# Mutating a minibinder against a BadM/Rrf2 family regulator

The target is a BadM/Rrf2 family transcriptional regulator from the Terrabacteria group, possibly a single domain of it.

Target sequence: MSISSRFAVGVHILTLLEVNKGGVNSSEFIAGSVNTNPALIRKIMGMLKNAGLVNVRPGIAGANLAKDLSDITLFDVYKAVDVVQEKELFSIHEKPNPDCPVGRNIQNTIGPLFSTAQTALEKALGNVTIEDVVKDITEKEKLNNKM

Starting binder: DNEKLYRALNLLADYLGFFADDDEQFDFVDNLAEEAKAYYESGIYISADEFIARIGNKEMLELMKDFLENYTYSPKDKFFKKLLKAAKKALAAQ

All structures here are predictions, and every outcome is computed from them rather than measured.

Round 1. Y71R changes a binder loop tyrosine that rests against target G59. The modelled interface deteriorates sharply, and the starting design remains the parent sequence. No reliable bound arrangement emerges. Glycine leaves its backbone exposed, and a flat ring probably covers it better than a flexible, charged arginine.

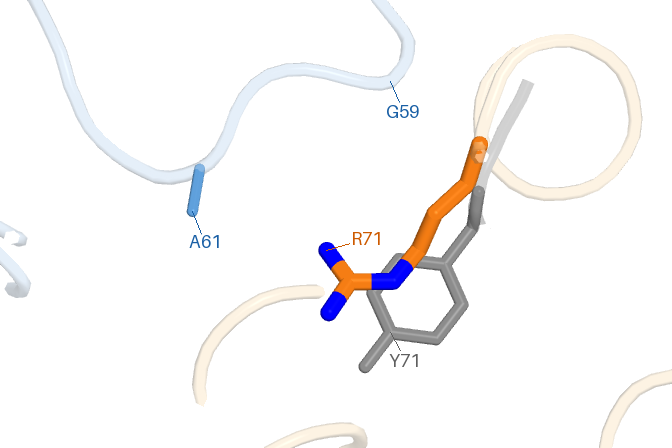
Y71R near target G59 and A61, with the old side chain gray, the new one orange and target residues blue. Only one of the repeated predictions is pictured each time, with dashes for its possible hydrogen bonds; the text goes by what most predictions agree on, which may be fewer bonds.

Round 2. D14W/F18Y alters the binder's first helix. D14 hydrogen-bonds to the side chain and backbone of target S27 and forms a salt bridge with R42, while F18 contacts target M45, K49, V56 and A63. The pair brings a steep deterioration of the modelled interface and is discarded. The binder's placement becomes uncertain, plausibly because tryptophan cannot reproduce aspartate's polar bonds, though either mutation could contribute.

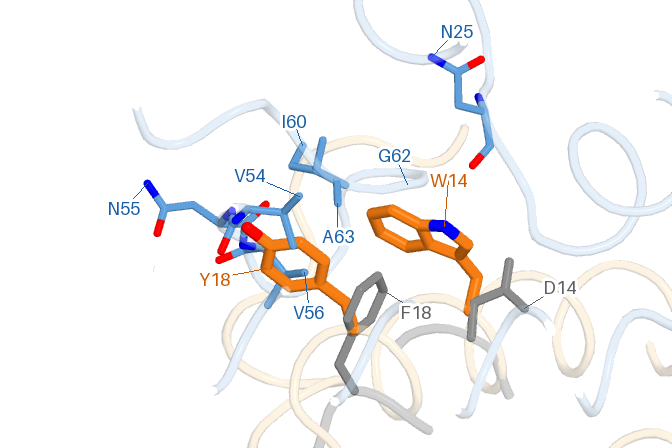
D14W/F18Y laid onto the parent's pose, with target residues including N25, V56 and A63.

Round 3. Y15T/F67H replaces two binder rings: Y15 lies against target R57 and P58, and F67, in helix 4, against target G59. The modelled interface deteriorates badly, so the parent stays. No dependable pose is found. Both replacements offer less nonpolar surface, which may leave this target loop poorly covered.

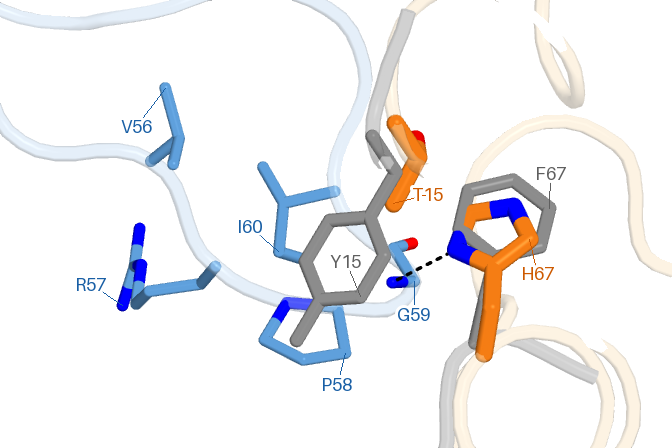
Y15T/F67H beside the target loop from V56 to I60.

Round 4. D14E/F67L lengthens the acid that bonds to target S27 and R42 and swaps the ring on target G59 for leucine. Conservative as both look, the modelled interface deteriorates greatly and neither is kept. With no trustworthy pose, the cause is open, but charge and hydrophobicity alone seem insufficient without the original shapes.

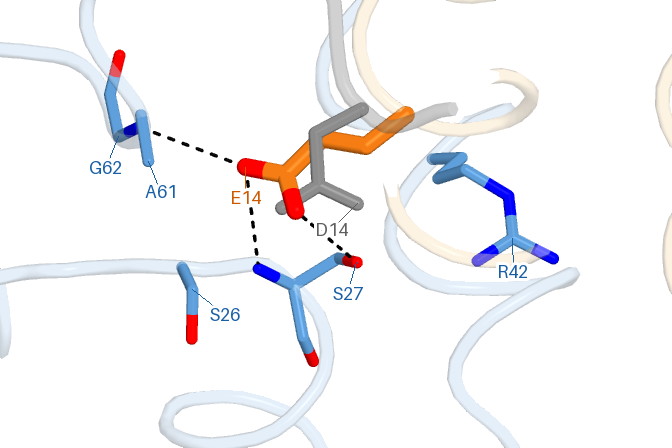
D14E with target S26, S27, R42, A61 and G62.

Round 5. L11E/F18Y/F26R changes binder L11, which touches target A61; F18, on the target patch around M45 and V56; and F26 in helix 2, which leans on target K43. The modelled interface improves, and this becomes the parent sequence. E11 still touches A61, and R26 has no consistent partner. Y18 keeps M45 and V56 and trades K49 and A63 for R42, while binder Y15 gains target V56. Tyrosine may suit a nonpolar patch with charged edges, but the three mutations share the credit.

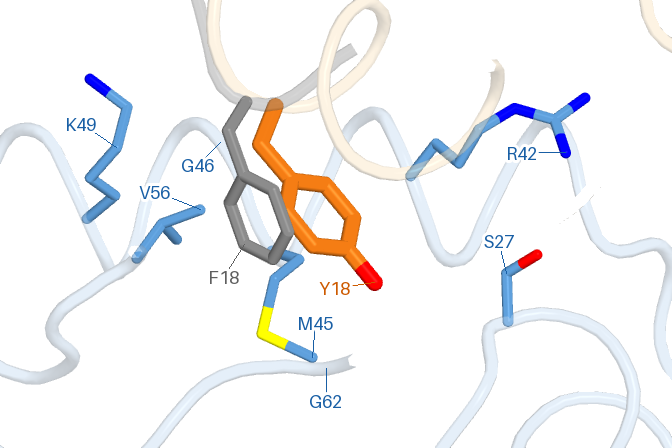
F18Y among target R42, M45, K49 and V56.

Round 6. Y18V/D66M/F67N replaces the binder ring on target R42, M45 and V56, along with two helix 4 residues: D66 touches target P58, and F67 now touches both P58 and G59. A severe deterioration of the modelled interface leaves the parent unchanged. The prediction cannot place the binder with confidence, perhaps because two aromatic contacts go at once.

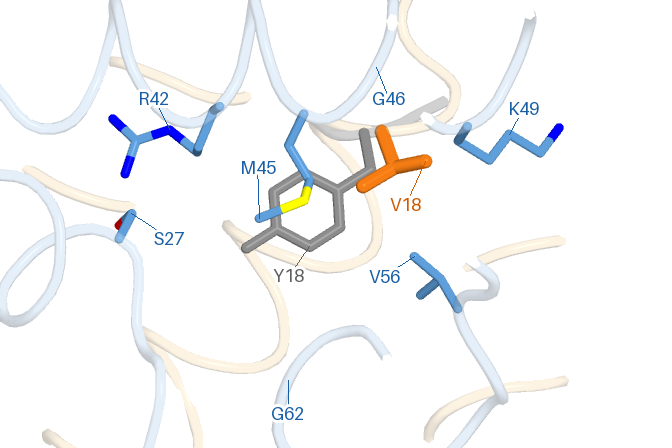
Y18V with target R42, M45, V56 and their neighbours.

Round 7. D14W, now alone, replaces the binder aspartate bonded to target S27 and R42. The modelled interface deteriorates sharply, and D14 stays. Tryptophan spreads over target S27, I30, I41, R42 and M45, but the aspartate's hydrogen bonds and salt bridge vanish, as does the bond from binder Y6 to target E28. Binder N10 picks up a bond to S27. Even so, broader packing appears a poor substitute for a well-placed carboxylate.

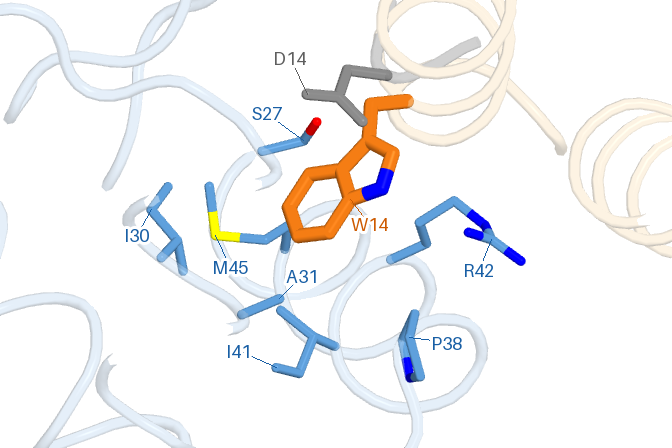
D14W among target S27, I30, I41, R42 and M45.

Round 8. Y18S/F19Y/D30W changes binder Y18, on target R42, M45 and V56; F19, on target K49 and V56; and D30 in helix 2, which also forms a salt bridge with target R42. The modelled interface deteriorates heavily, and all three are dropped. No convincing pose remains. Losing a ring and a salt bridge together could explain this, though their effects cannot be separated.

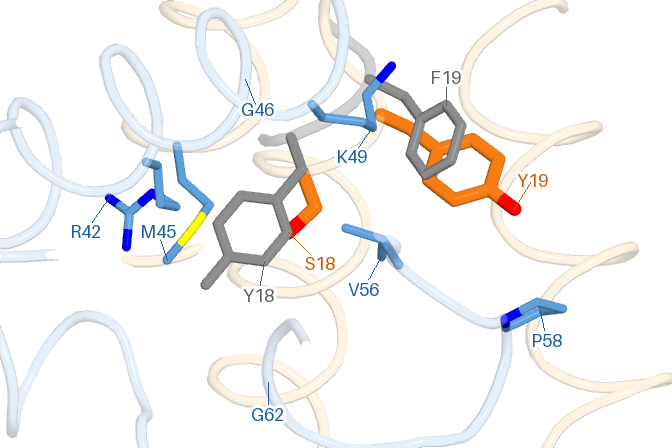
Y18S/F19Y laid onto the parent's pose, near target R42, M45, K49 and V56.

Round 9. R7S/Y18S/N70Q combines the same shortening of binder Y18 with mutations at R7, which has no regular target contact, and N70, which touches target P58. The parent is retained, as the modelled interface deteriorates greatly. S7 stays unengaged and Q70 keeps P58, but S18 reaches only target K49 and V56. Binder F19 also loses V56, and D66 loses P58. Serine is probably too small for this patch, although it is not tested alone.

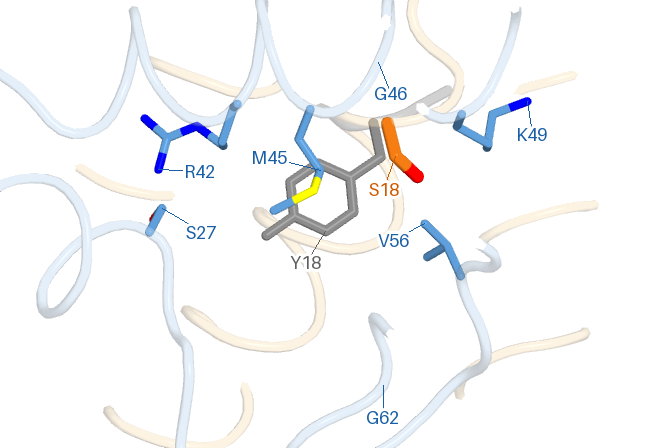
Y18S facing target R42, M45, K49 and V56.

Round 10. E11F/Y18F puts a ring where binder E11 touches target A61 and removes the hydroxyl from Y18, beside target R42, M45 and V56. The modelled interface deteriorates steeply, so both are rejected. F11 merely grazes target S26. F18 keeps M45 and V56 and gains a backbone hydrogen bond to target K49, but loses R42. The starting design also has F18, so a poor fit at position 11 is plausible, though unproven.

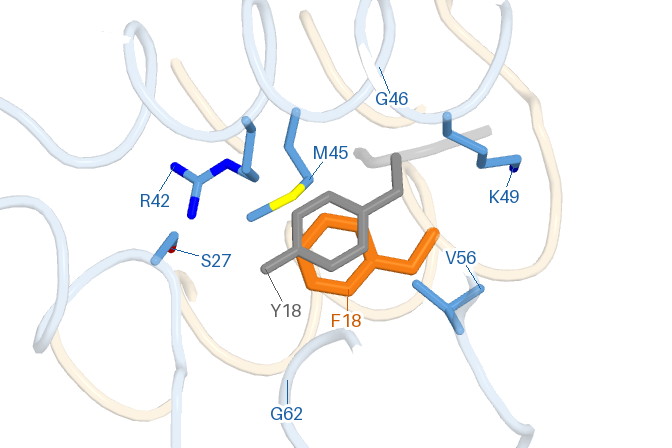
Y18F with target R42, M45, K49 and V56.

Round 11. F67N alone replaces the binder ring covering target P58 and G59. This is enough for a large deterioration of the modelled interface, and F67 is kept. N67 makes no lasting target contact, and binder D66 and N70 both lose P58. New contacts from binder Y71 to P58 and N10 to target R42 do not compensate. The ring may help seat helix 4 against the loop.

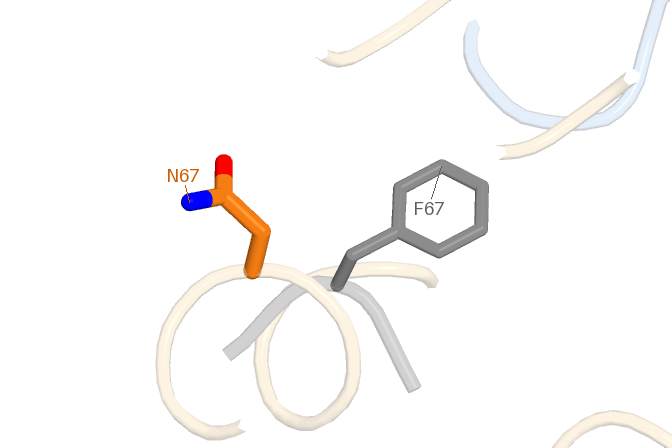
F67N with the old binder laid onto the new pose and no target residue close enough to draw.

Round 12. F67S puts a still smaller residue in place of the ring on target P58 and G59. Again the modelled interface deteriorates sharply and the parent stands. S67 has no stable partner, and binder D66 loses P58. Together with the histidine, leucine and asparagine variants, this suggests that the loop prefers a broad, nonpolar face.

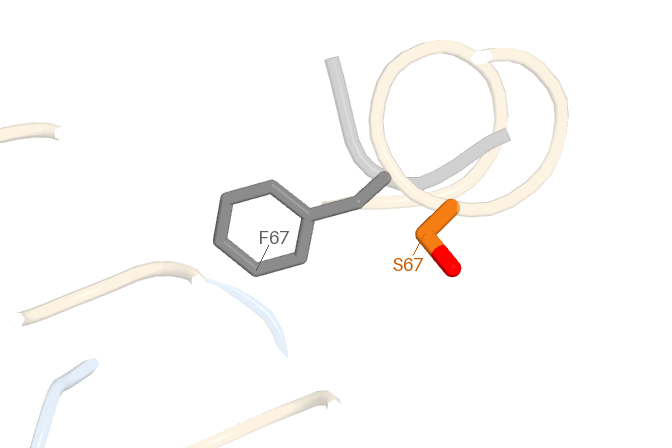
F67S with the old binder laid onto the new pose and no target residue within drawing range.

Round 13. D14T/Y18D/Y71V changes the binder's acid at target S27 and R42, its ring at target M45 and V56, and its loop tyrosine at target G59. The modelled interface deteriorates severely, and nothing carries forward. No pose is credible enough to interpret. Beyond the lost rings and carboxylate, placing aspartate against a nonpolar patch is likely costly, since it must shed water.

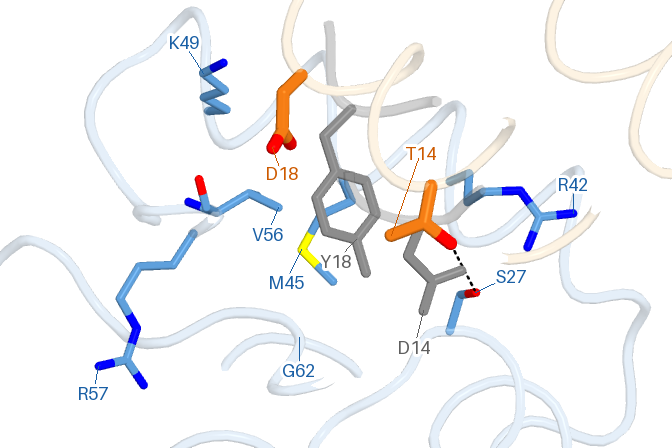
D14T/Y18D near target S27, R42, M45 and V56.

Round 14. N10M/P75K changes binder residues in helices 1 and 5, neither in steady contact with the target. The modelled interface improves, making this the parent sequence. M10 only brushes target R42, and K75 stays unengaged, so contacts do not explain the gain. Either mutation might stabilize the binder's own helices.

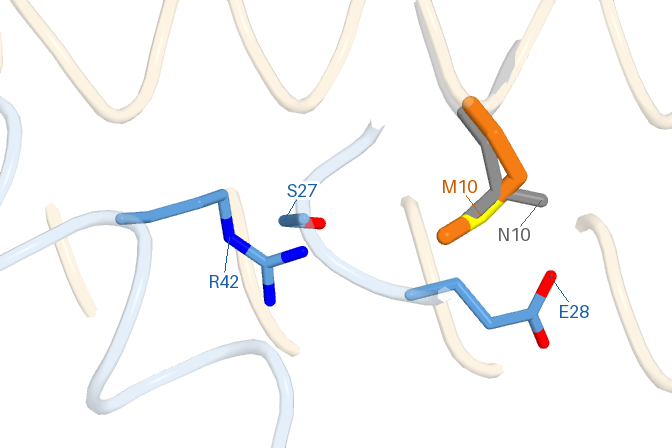
N10M near target S27, E28 and R42.

Round 15. Y15Q/F19N makes two binder aromatics polar: Y15 lies along target V56, R57 and P58, and F19 against target K49 and V56. The modelled interface deteriorates markedly, and the pair is set aside. Q15 hydrogen-bonds to the backbone of target I60, N19 scarcely reaches K49 and V56, and binder F67 loses target G59. The new bond probably cannot repay the lost nonpolar packing.

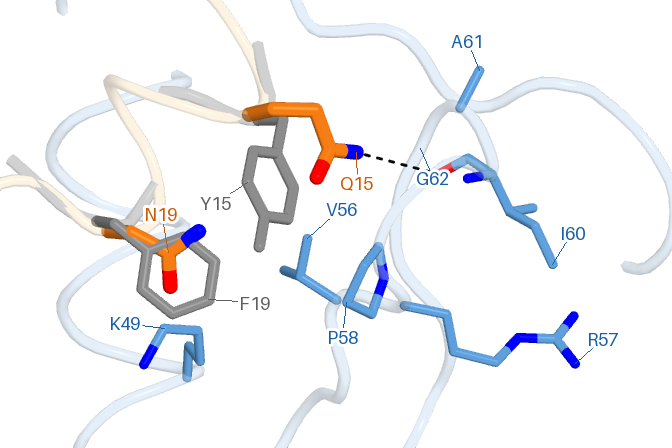
Y15Q/F19N with target K49, V56, R57, P58 and I60.

Round 16. F19M substitutes a flexible nonpolar chain for the binder ring on target K49 and V56. With this single mutation the modelled interface improves, and it is kept. M19 holds both contacts, while binder Y18 gains target G62. Methionine may give its neighbour room to settle while preserving packing that asparagine largely loses.

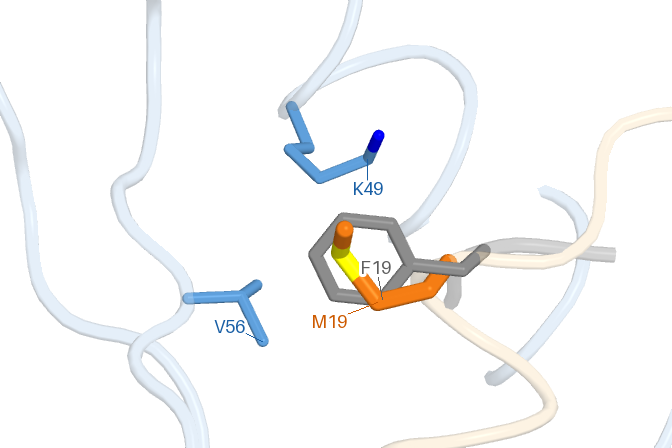
F19M beside target K49 and V56.

The best design is the round 16 sequence, carrying N10M/L11E/F18Y/F19M/F26R/P75K. Its modelled interface is confidently predicted and greatly improved over the start. In this model, binder M10 rests on target E28 and R26 on target K43.

Final binder: DNEKLYRALMELADYLGYMADDDEQRDFVDNLAEEAKAYYESGIYISADEFIARIGNKEMLELMKDFLENYTYSKKDKFFKKLLKAAKKALAAQ

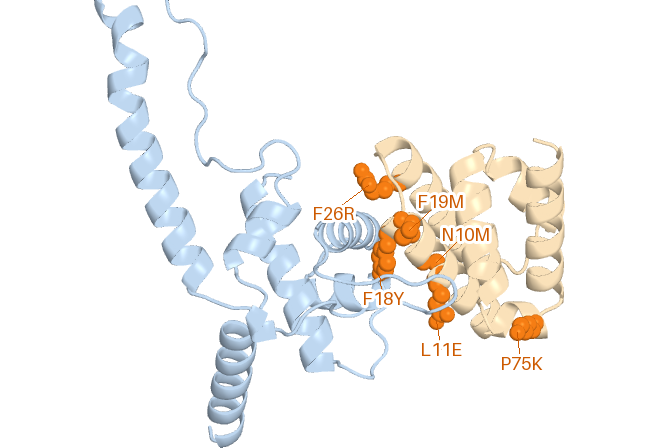
The final complex, with the target pale blue, the binder pale orange and side chains that differ from the start as orange spheres.

The predictions favor a binder that meets target S27 and R42 with a short acid at position 14. The best design supports this with D30 on R42 and Y6 hydrogen-bonded to target E28, though neither is tested alone. The target patch around M45, K49 and V56 appears to want an aromatic at binder position 18, with tyrosine in the best design, and a flexible nonpolar residue such as methionine at 19. Along the target loop from V56 to G59, the models favor rings at binder positions 15, 67 and 71.

The clearest things to avoid, each shown by a single mutation, are tryptophan at 14, small polar residues at 67 and arginine at 71. Combined mutations also argue, less directly, against other replacements of D14, against small or polar residues in place of the rings at 15, 18 and 19, and against phenylalanine at 11.